A phenylalanine sits in a lysine-rich loop of ribonuclease H, offering a flat, oily ring among positive charges. The enzyme, which cuts the RNA strand of RNA–DNA hybrids, comes here from a bacterium of the candidate phyla, and the binder is a 66-residue miniprotein with two helices.

Target sequence: MLVHLYTDGGSRGNPGPSAIGFVIYKLDKFNKLDQLDQSGLCIGNTTNNVAEYKALIYALARCQELGAKQVNCFLDSLLVVNQLNGKFKIKDAKLIPLAQKIKTLEKNFEGVSYTYIPREKNRLADSLVNEALNYR

Starting binder: DELRKIKRMLEEDQRKLLKEERELRRRLKRVRGDRRAAEEVKDKITRVQNRLNDVKIGLGDVEAAL

Predicted structure:
């Protein structure tokens, strides 16, 4: 099963109260996206980048539970996308173990890809972050 | 060449975020007398500022890789 995964993470402060959001779609037989799941939840006090990485960790674990074999991830952070694709070196000590966790999770799939999208194309994942932060 | 394309994308994202921050700060001035609306706009400014910081980190990383 091929899924499209949209993730976002954010904080109110850096560090500050943080949340993650994700949306998982499968392609139907007409190449239309059919939503499998969405979630938003608070993750305590973190930095913005830690929240972005944790959003992906939670979402990939959910994709595995749903039986996905190929995961196409869409993120609105150029920094995170380029770090995960190996274009930028990860120097932050808090991100290194999270990136390793992501690489371990990738092994549960036949393939995982990371593609940048503009923020206006990630509105649902962003709204899930904001909703979680508003009810904290 | 790929890194220069990534740099241009980061610079464009920075311009958009700076424009958004200016618009939110103008909105904050208009809603200053409404405590709840002002707090919502301040939260949006904070999220934009966090994204600007990440773009700055990315610009540093792309320069180091060039």
């Amino acid at each position: 099963m091929l899924v499209h995964l949209y993730t976002d993470g954010g904080s109110r402060g850096n560090p500050g109260p943080s949340a993650i959001g994700f949306v998982i779609y499968k392609l139907d037989k007409f190449n239309k996206l059919d939503q499998l799941d969405q979630s938003g939840l608070c993750i305590g006090n973190t930095t913005n980048n830690v929240a972005e990485y944790k959003a992906l960790i939670y979402a990939l674990a959910r994709c595995q539970e749903l039986g996905a074999k190929q995961v196409n991830c869409f993120l609105d952070s150029l920094l995170v996308v380029n770090q995960l694709n190996g274009k930028f070196k990860i120097k932050d000590a808090k991100l290194i173990p999270l990136a390793q966790k992501i690489k371990t999770l990738e092994k549960n799939f036949e393939g995982v890809s990371y593609t940048y999208i503009p923020r206006e194309k990630n509105r649902l994942a962003d709204s899930l972050v904001n909703e979680a932060l508003n009810y904290r | 060449d790929e890194l220069r394309k990534i740099k241009r994308m980061l610079e464009e994202d920075q311009r958009k975020l700076l424009k958004e921050e200016r618009e939110l700060r103008r909105r904050l001035k208009r809603v200053r007398g409404d405590r709840r609306a002002a707090e919502e706009v301040k939260d949006k400014i904070t999220r934009v500022q966090n994204r600007l910081n990440d773009v700055k980190i990315g610009l540093g990383d792309v320069e180091a890789a060039l």

That phenylalanine is the target's F88, flanked by K87, K89 and K91 and lying near the helical leucines L78 and L79. Elsewhere the site offers an acidic cluster (D8, D76 and D126), the polar side chains of S11, N48 and N49, and the arginines R12 and R119.

Nothing here has been measured: the structures and the effects on binding all come from computational prediction. Each round makes one or more replacements in the incumbent, the best design so far, and is judged against it.

## Round 1: V62D

What happens when V62D puts an acid near the end of the binder's second helix?

Result: Predicted affinity is lower. V62 rests against the target's F88, whereas aspartate finds no lasting partner, and the binder's neighbouring D61 also loses touch with the ring. A small charged group is probably a poor substitute for a hydrocarbon beside this aromatic surface.

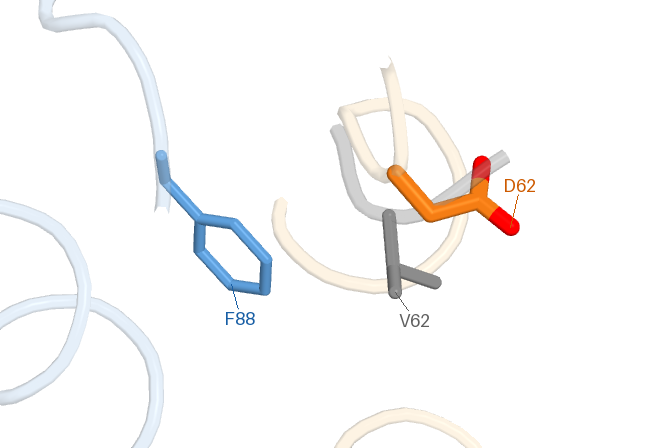
V62D beside target F88, with the old side chain in gray, the new one in orange and target residues in blue. Only one of the repeated predictions is pictured each time, with dashes for its possible hydrogen bonds; the description keeps to bonds found in a majority of the models.

## Round 2: D43E/D54L

How does the second helix respond to D43E/D54L, which lengthens one acid and makes another hydrophobic?

Result: This is a far poorer predicted binder, with no reliable placement on the target. In the incumbent, D43 forms a salt bridge with target R12, while D54 hydrogen-bonds to N48 and N49 and touches L79. Glutamate keeps its charge, but leucine cannot make those hydrogen bonds. That makes D54L the likelier cause, though neither replacement is tested alone.

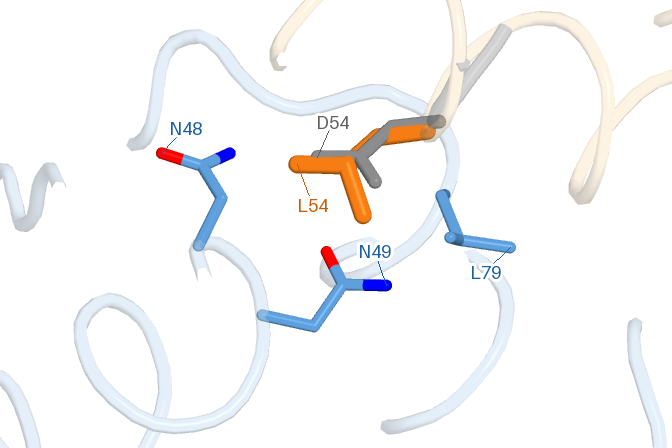
D54L with target N48, N49 and L79, the variant overlaid on the earlier design's pose.

## Round 3: R51E/G58I

What follows from R51E/G58I, a charge reversal and a branched side chain in the second helix?

Result: Predicted affinity falls steeply, and the docking becomes uncertain. R51 pairs with the target's D8, D76 and D126, so a glutamate would face its own charge. G58 only grazes L79 and F88, and isoleucine might crowd them. Either could account for the loss.

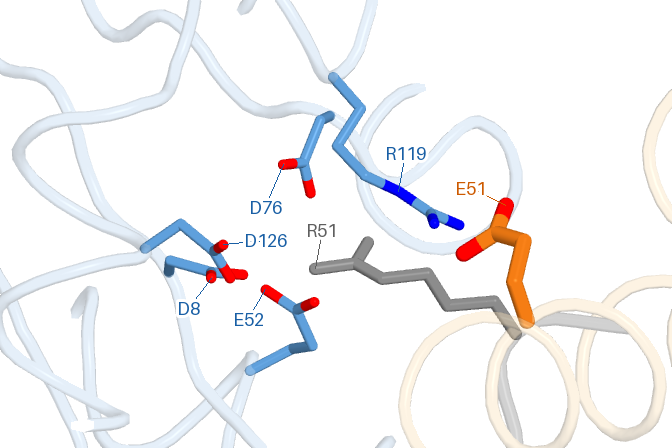
R51E among target D8, E52, D76, R119 and D126.

## Round 4: I6F

Does I6F, an aromatic ring early in the first helix, change the prediction?

Result: It gives a much poorer predicted binder, whose position cannot be trusted. I6 nestles against the target's N82, K87 and F88. Phenylalanine is also hydrophobic, so the trouble is presumably its larger, flatter shape.

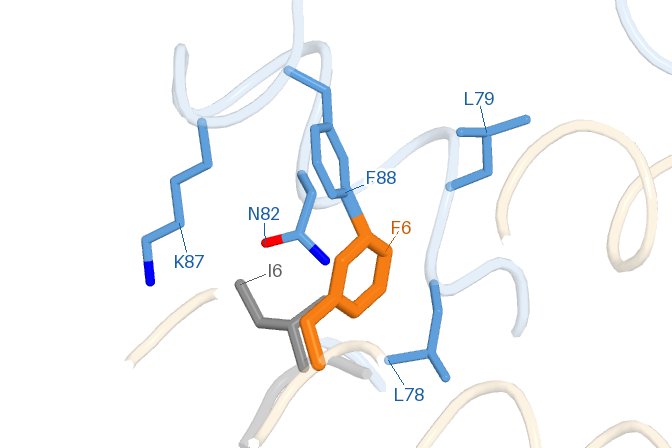
I6F with target L78, L79, N82, K87 and F88.

## Round 5: G58M

What does G58M, a flexible side chain in the second helix, do by itself?

Result: Predicted affinity is far lower, and no dependable complex emerges. Glycine's slight contact with target L79 and F88 might look like a gap to fill. More likely the helix passes so close that methionine has no room, which could apply to the isoleucine of round 3 too.

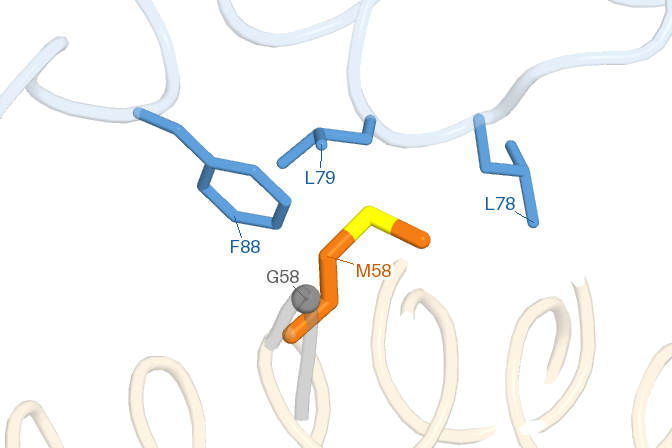
G58M with target L78, L79 and F88.

## Round 6: N50D/G58A

How do two modest changes to the second helix, N50D/G58A, fare?

Result: The pair makes a far poorer predicted binder, without a credible binding mode. N50 hydrogen-bonds to the target's S11, including its backbone, and lies against N14 and N48. Aspartate has a similar shape but cannot donate a hydrogen bond, and it brings a negative charge. Alanine adds a methyl group near L79. This round alone cannot separate the two effects.

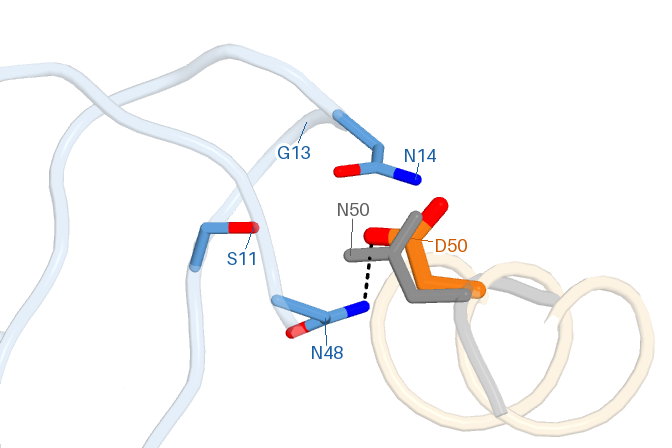
N50D with target S11, G13, N14 and N48.

## Round 7: A64D

What comes of A64D, an acid almost at the binder's C-terminus?

Result: Predicted affinity is higher. A64 has no persistent contact, whereas D64 forms a salt bridge with the target's K91. Unlike the aspartate of round 1, it gives up no hydrophobic contact and finds an opposite charge, which plausibly explains the gain. A64D is carried forward in the new incumbent.

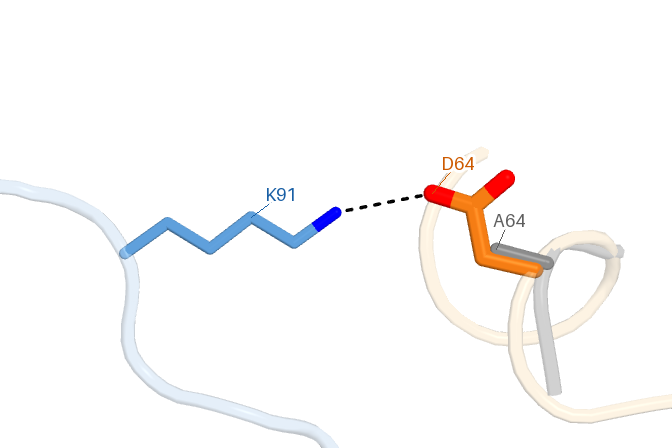
A64D with target K91.

## Round 8: I6E

How does the first helix take I6E, which swaps a hydrocarbon for an acid?

Result: The variant is a much poorer predicted binder, and its placement is doubtful. Target K87 might seem a ready partner, but isoleucine also covers N82 and F88, where a charge would probably be costly to bury. Together with I6F, this suggests that both shape and hydrophobicity matter at position 6.

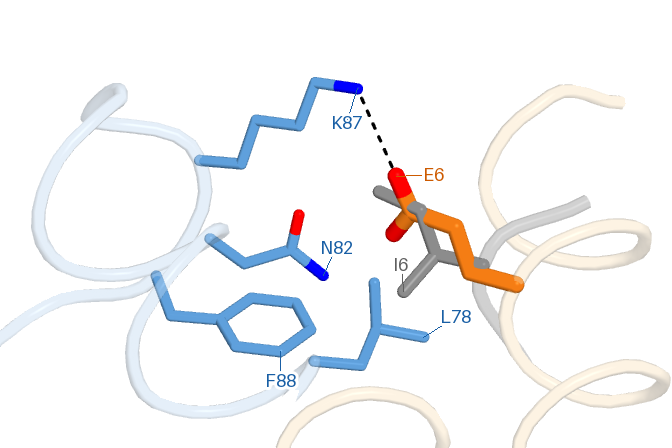
I6E with target L78, N82, K87 and F88.

## Round 9: D43H/G58A

What if the second helix carries D43H/G58A?

Result: Predicted affinity is essentially unchanged, and the incumbent stays. H43 still leans on target R12 but lacks aspartate's salt bridge, while A58 settles against L79. A small loss and gain could be cancelling. Since alanine can be accommodated at 58, N50D becomes the likelier cause of the outcome in round 6.

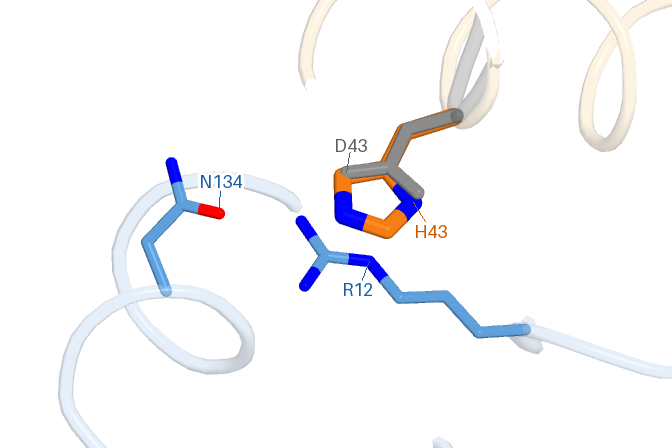
D43H with target R12 and N134.

## Round 10: E20K

What is the effect of E20K, a charge reversal in the first helix?

Result: It yields a poorer predicted binder. E20 forms a salt bridge with the target's R119, and lysine, sharing arginine's charge, holds no contact. The binder's D13 pairs with R119 instead, but this apparently does not make up the difference.

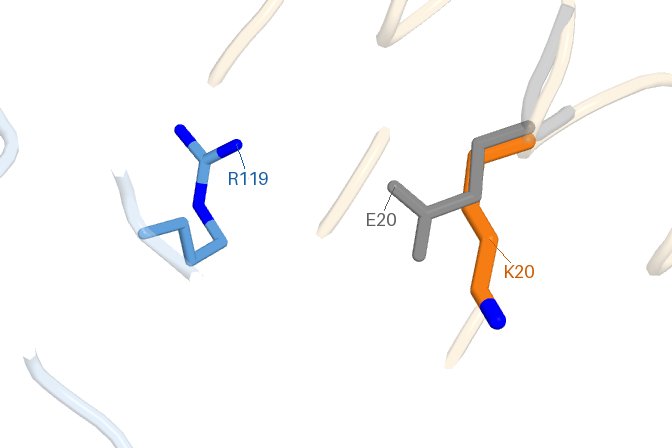
E20K with target R119.

## Round 11: L17A/E20R

Where does L17A/E20R, shortening one first-helix side chain and reversing the charge of another, lead?

Result: Predicted affinity is lower. Both the light touch of L17 on target R119 and the salt bridge from E20 disappear, although the binder's D13 gains a hydrogen bond to target Y116. The outcome echoes E20K, but the shortened leucine may contribute.

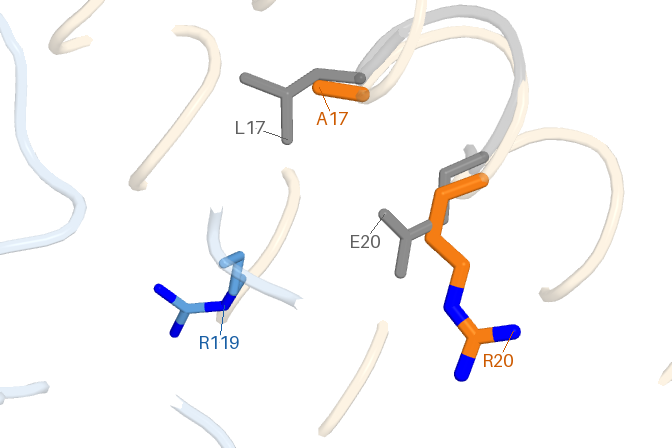
L17A/E20R with target R119.

## Round 12: V62W

What does the much larger side chain of V62W do late in the second helix?

Result: It is neither a better nor a poorer predicted binder, and is not kept. Tryptophan lies against the target's F88 just as valine does. Set beside V62D, this suggests that position 62 benefits from a hydrophobic surface and has room for bulk without rewarding it.

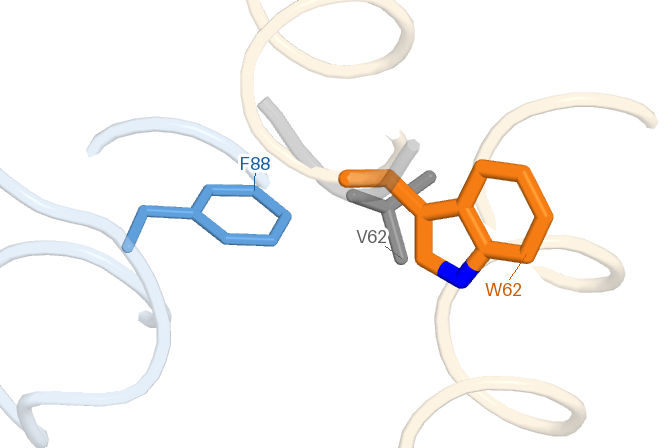
V62W with target F88.

## Round 13: V41T

Does V41T, which adds a hydroxyl early in the second helix, make a difference?

Result: Predicted affinity stays about level, so the incumbent stands. Neither valine nor threonine keeps contact with the target, and their similar shapes probably leave the helix much as it is.

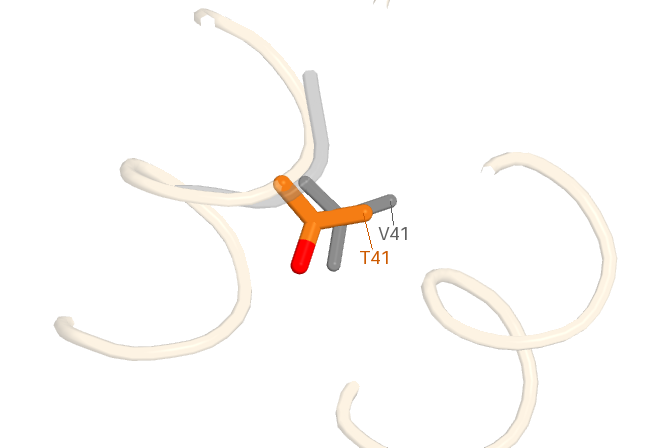
V41T, with no target residue near enough to draw.

## Round 14: E20W/D61F

How does E20W/D61F, trading an acid for an aromatic ring in each helix, turn out?

Result: This is a poorer predicted binder. W20 rests on target R119 without the salt bridge. F61 spreads over L79, F88 and K89, where D61 touches only F88, and the binder's R47 gains contact with V129. However, the salt bridge from D64 to target K91 is lost. The added packing seems not to repay the lost charge pairs, though the blame cannot be divided between the replacements.

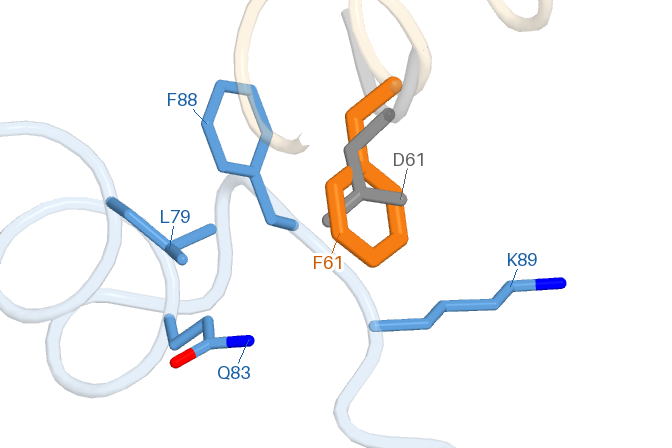
D61F with target L79, Q83, F88 and K89.

## Round 15: G58Y/D64V

What about G58Y/D64V, an aromatic and a branched side chain late in the second helix?

Result: Predicted affinity drops sharply, and the binder's position is left unresolved. Valine cannot keep the salt bridge from D64 to target K91, but the starting design docks without it. Tyrosine crowding L79 and F88 is therefore the stronger suspect, in keeping with G58M.

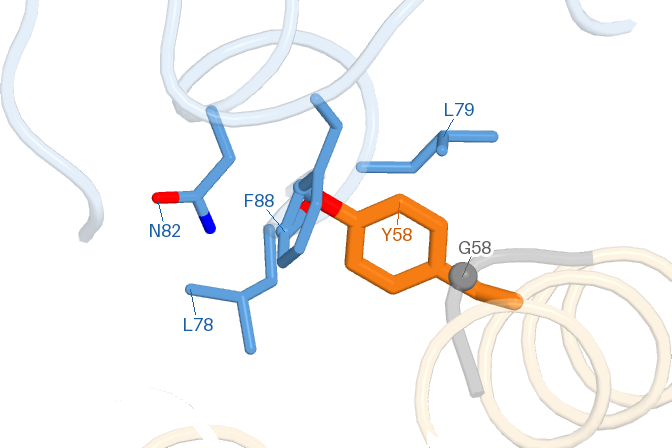
G58Y with target L78, L79, N82 and F88.

## Round 16: R47T/G58I

What happens with R47T/G58I, which places two branched side chains in the second helix?

Result: A far poorer predicted binder emerges, with no convincing pose. R47 forms salt bridges with the target's D8 and D126 and a hydrogen bond to N130, and threonine has neither its charge nor its reach. Yet every variant with a large residue at 58 has fared this way, so the cost of losing R47 remains unknown.

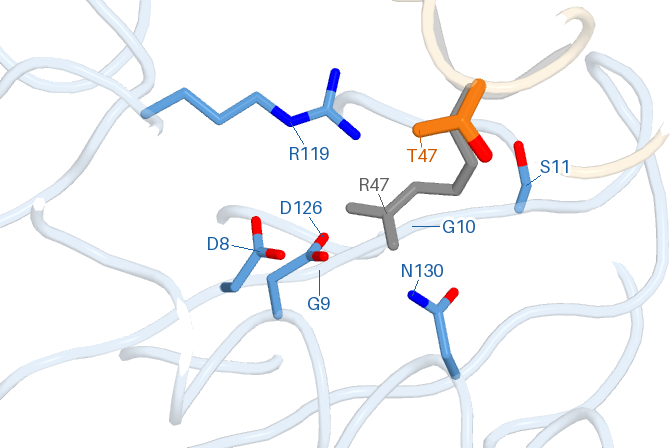
R47T with target D8, G9, G10, S11, R119, D126 and N130.

## Round 17: D13S/L17T

How do the small hydroxyl side chains of D13S/L17T perform in the first helix?

Result: Predicted affinity is lower. S13 brushes the target's L78 and Y116 much as D13 does, while T17 loses leucine's faint contact with R119. These small shifts do not clearly explain the outcome. Less negative charge near R119, or threonine's weaker preference for helices, might play a part.

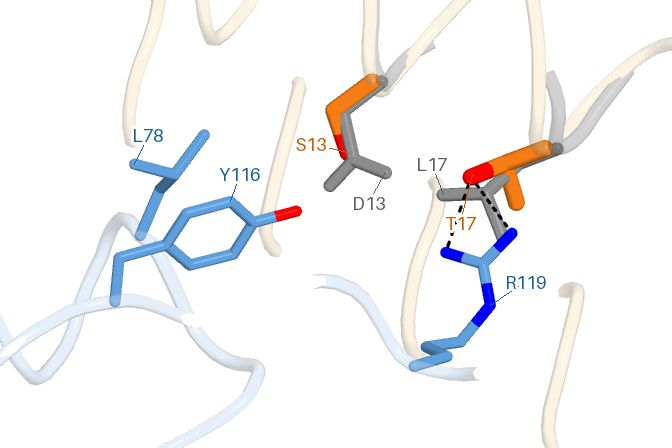
D13S/L17T with target L78, Y116 and R119.

## Round 18: D43H/D61E

What does D43H/D61E, a histidine and a longer acid in the second helix, bring?

Result: This is a better predicted binder. H43 again touches target R12 without a salt bridge. In the incumbent, D61 contacts F88 but no longer pairs with K91 as it does in the starting design. The longer E61 keeps F88 and also lies along K91, forming a salt bridge. That extra reach is a plausible source of the gain, though D61E is never tested alone. Both replacements enter the incumbent.

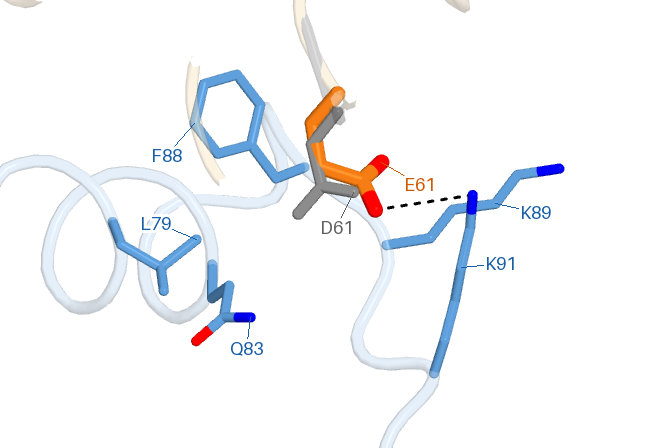
D61E with target L79, Q83, F88, K89 and K91.

## Round 19: K44A

What does K44A, removing a positive charge from the second helix, change?

Result: Predicted affinity hardly moves, and the replacement is not adopted. Neither lysine nor alanine engages the target steadily, so this position seems to contribute little to the interface.

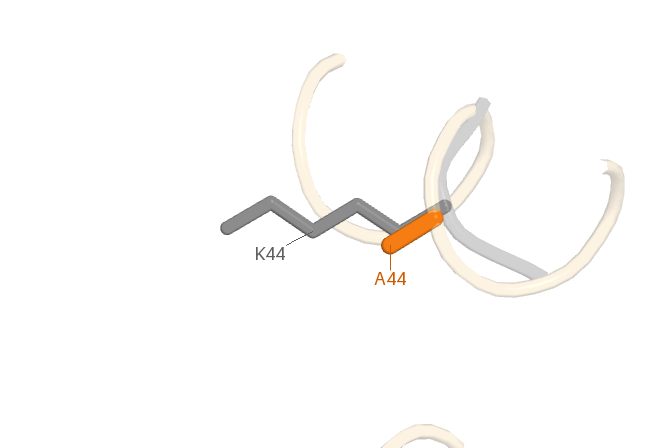
K44A, with no target residue close enough to show.

## What this target wants

The best design overall carries D43H/D61E/A64D. It is a far better predicted binder than the start, and its interface is modelled with confidence.

Final binder: DELRKIKRMLEEDQRKLLKEERELRRRLKRVRGDRRAAEEVKHKITRVQNRLNDVKIGLGEVEDAL

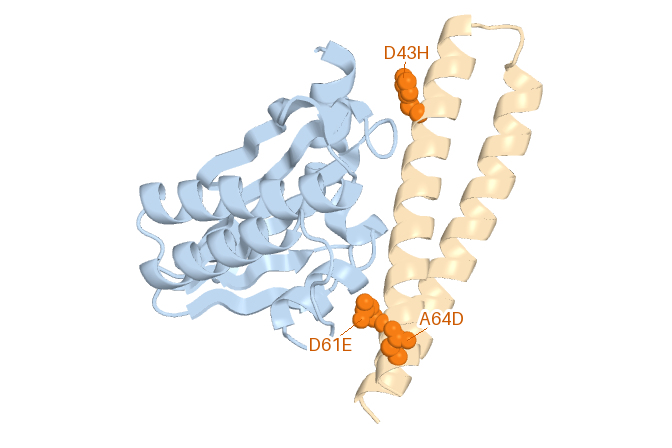
The final complex, with the target in pale blue, the binder in pale orange and the side chains that differ from the start as orange spheres.

The predictions favor keeping the polar middle of the binder's second helix. R47 and R51 face the target's acidic cluster, N50 hydrogen-bonds to S11, and D54 to N48 and N49. Each is changed only alongside another replacement, so their individual importance is inferred, largely from their contacts.

Around the target's L78, L79 and F88, the predictions favor closely fitted hydrophobic side chains: isoleucine at binder position 6, and valine or tryptophan at 62. M9, L10 and I57 add to this patch but go untested. Position 58 appears to have room only for glycine or alanine.

At the edges, they favor acids that reach the target's positive charges, with E20 facing R119, and E61 and D64 facing K91. The salt bridge to R12 seems dispensable, since histidine serves at 43, and positions 41 and 44 accept the changes tried.

The changes to avoid, by these predictions, are bulk at 58, phenylalanine or glutamate at 6, aspartate at 62, a positive charge at 20, and shrinking D13 and L17 together.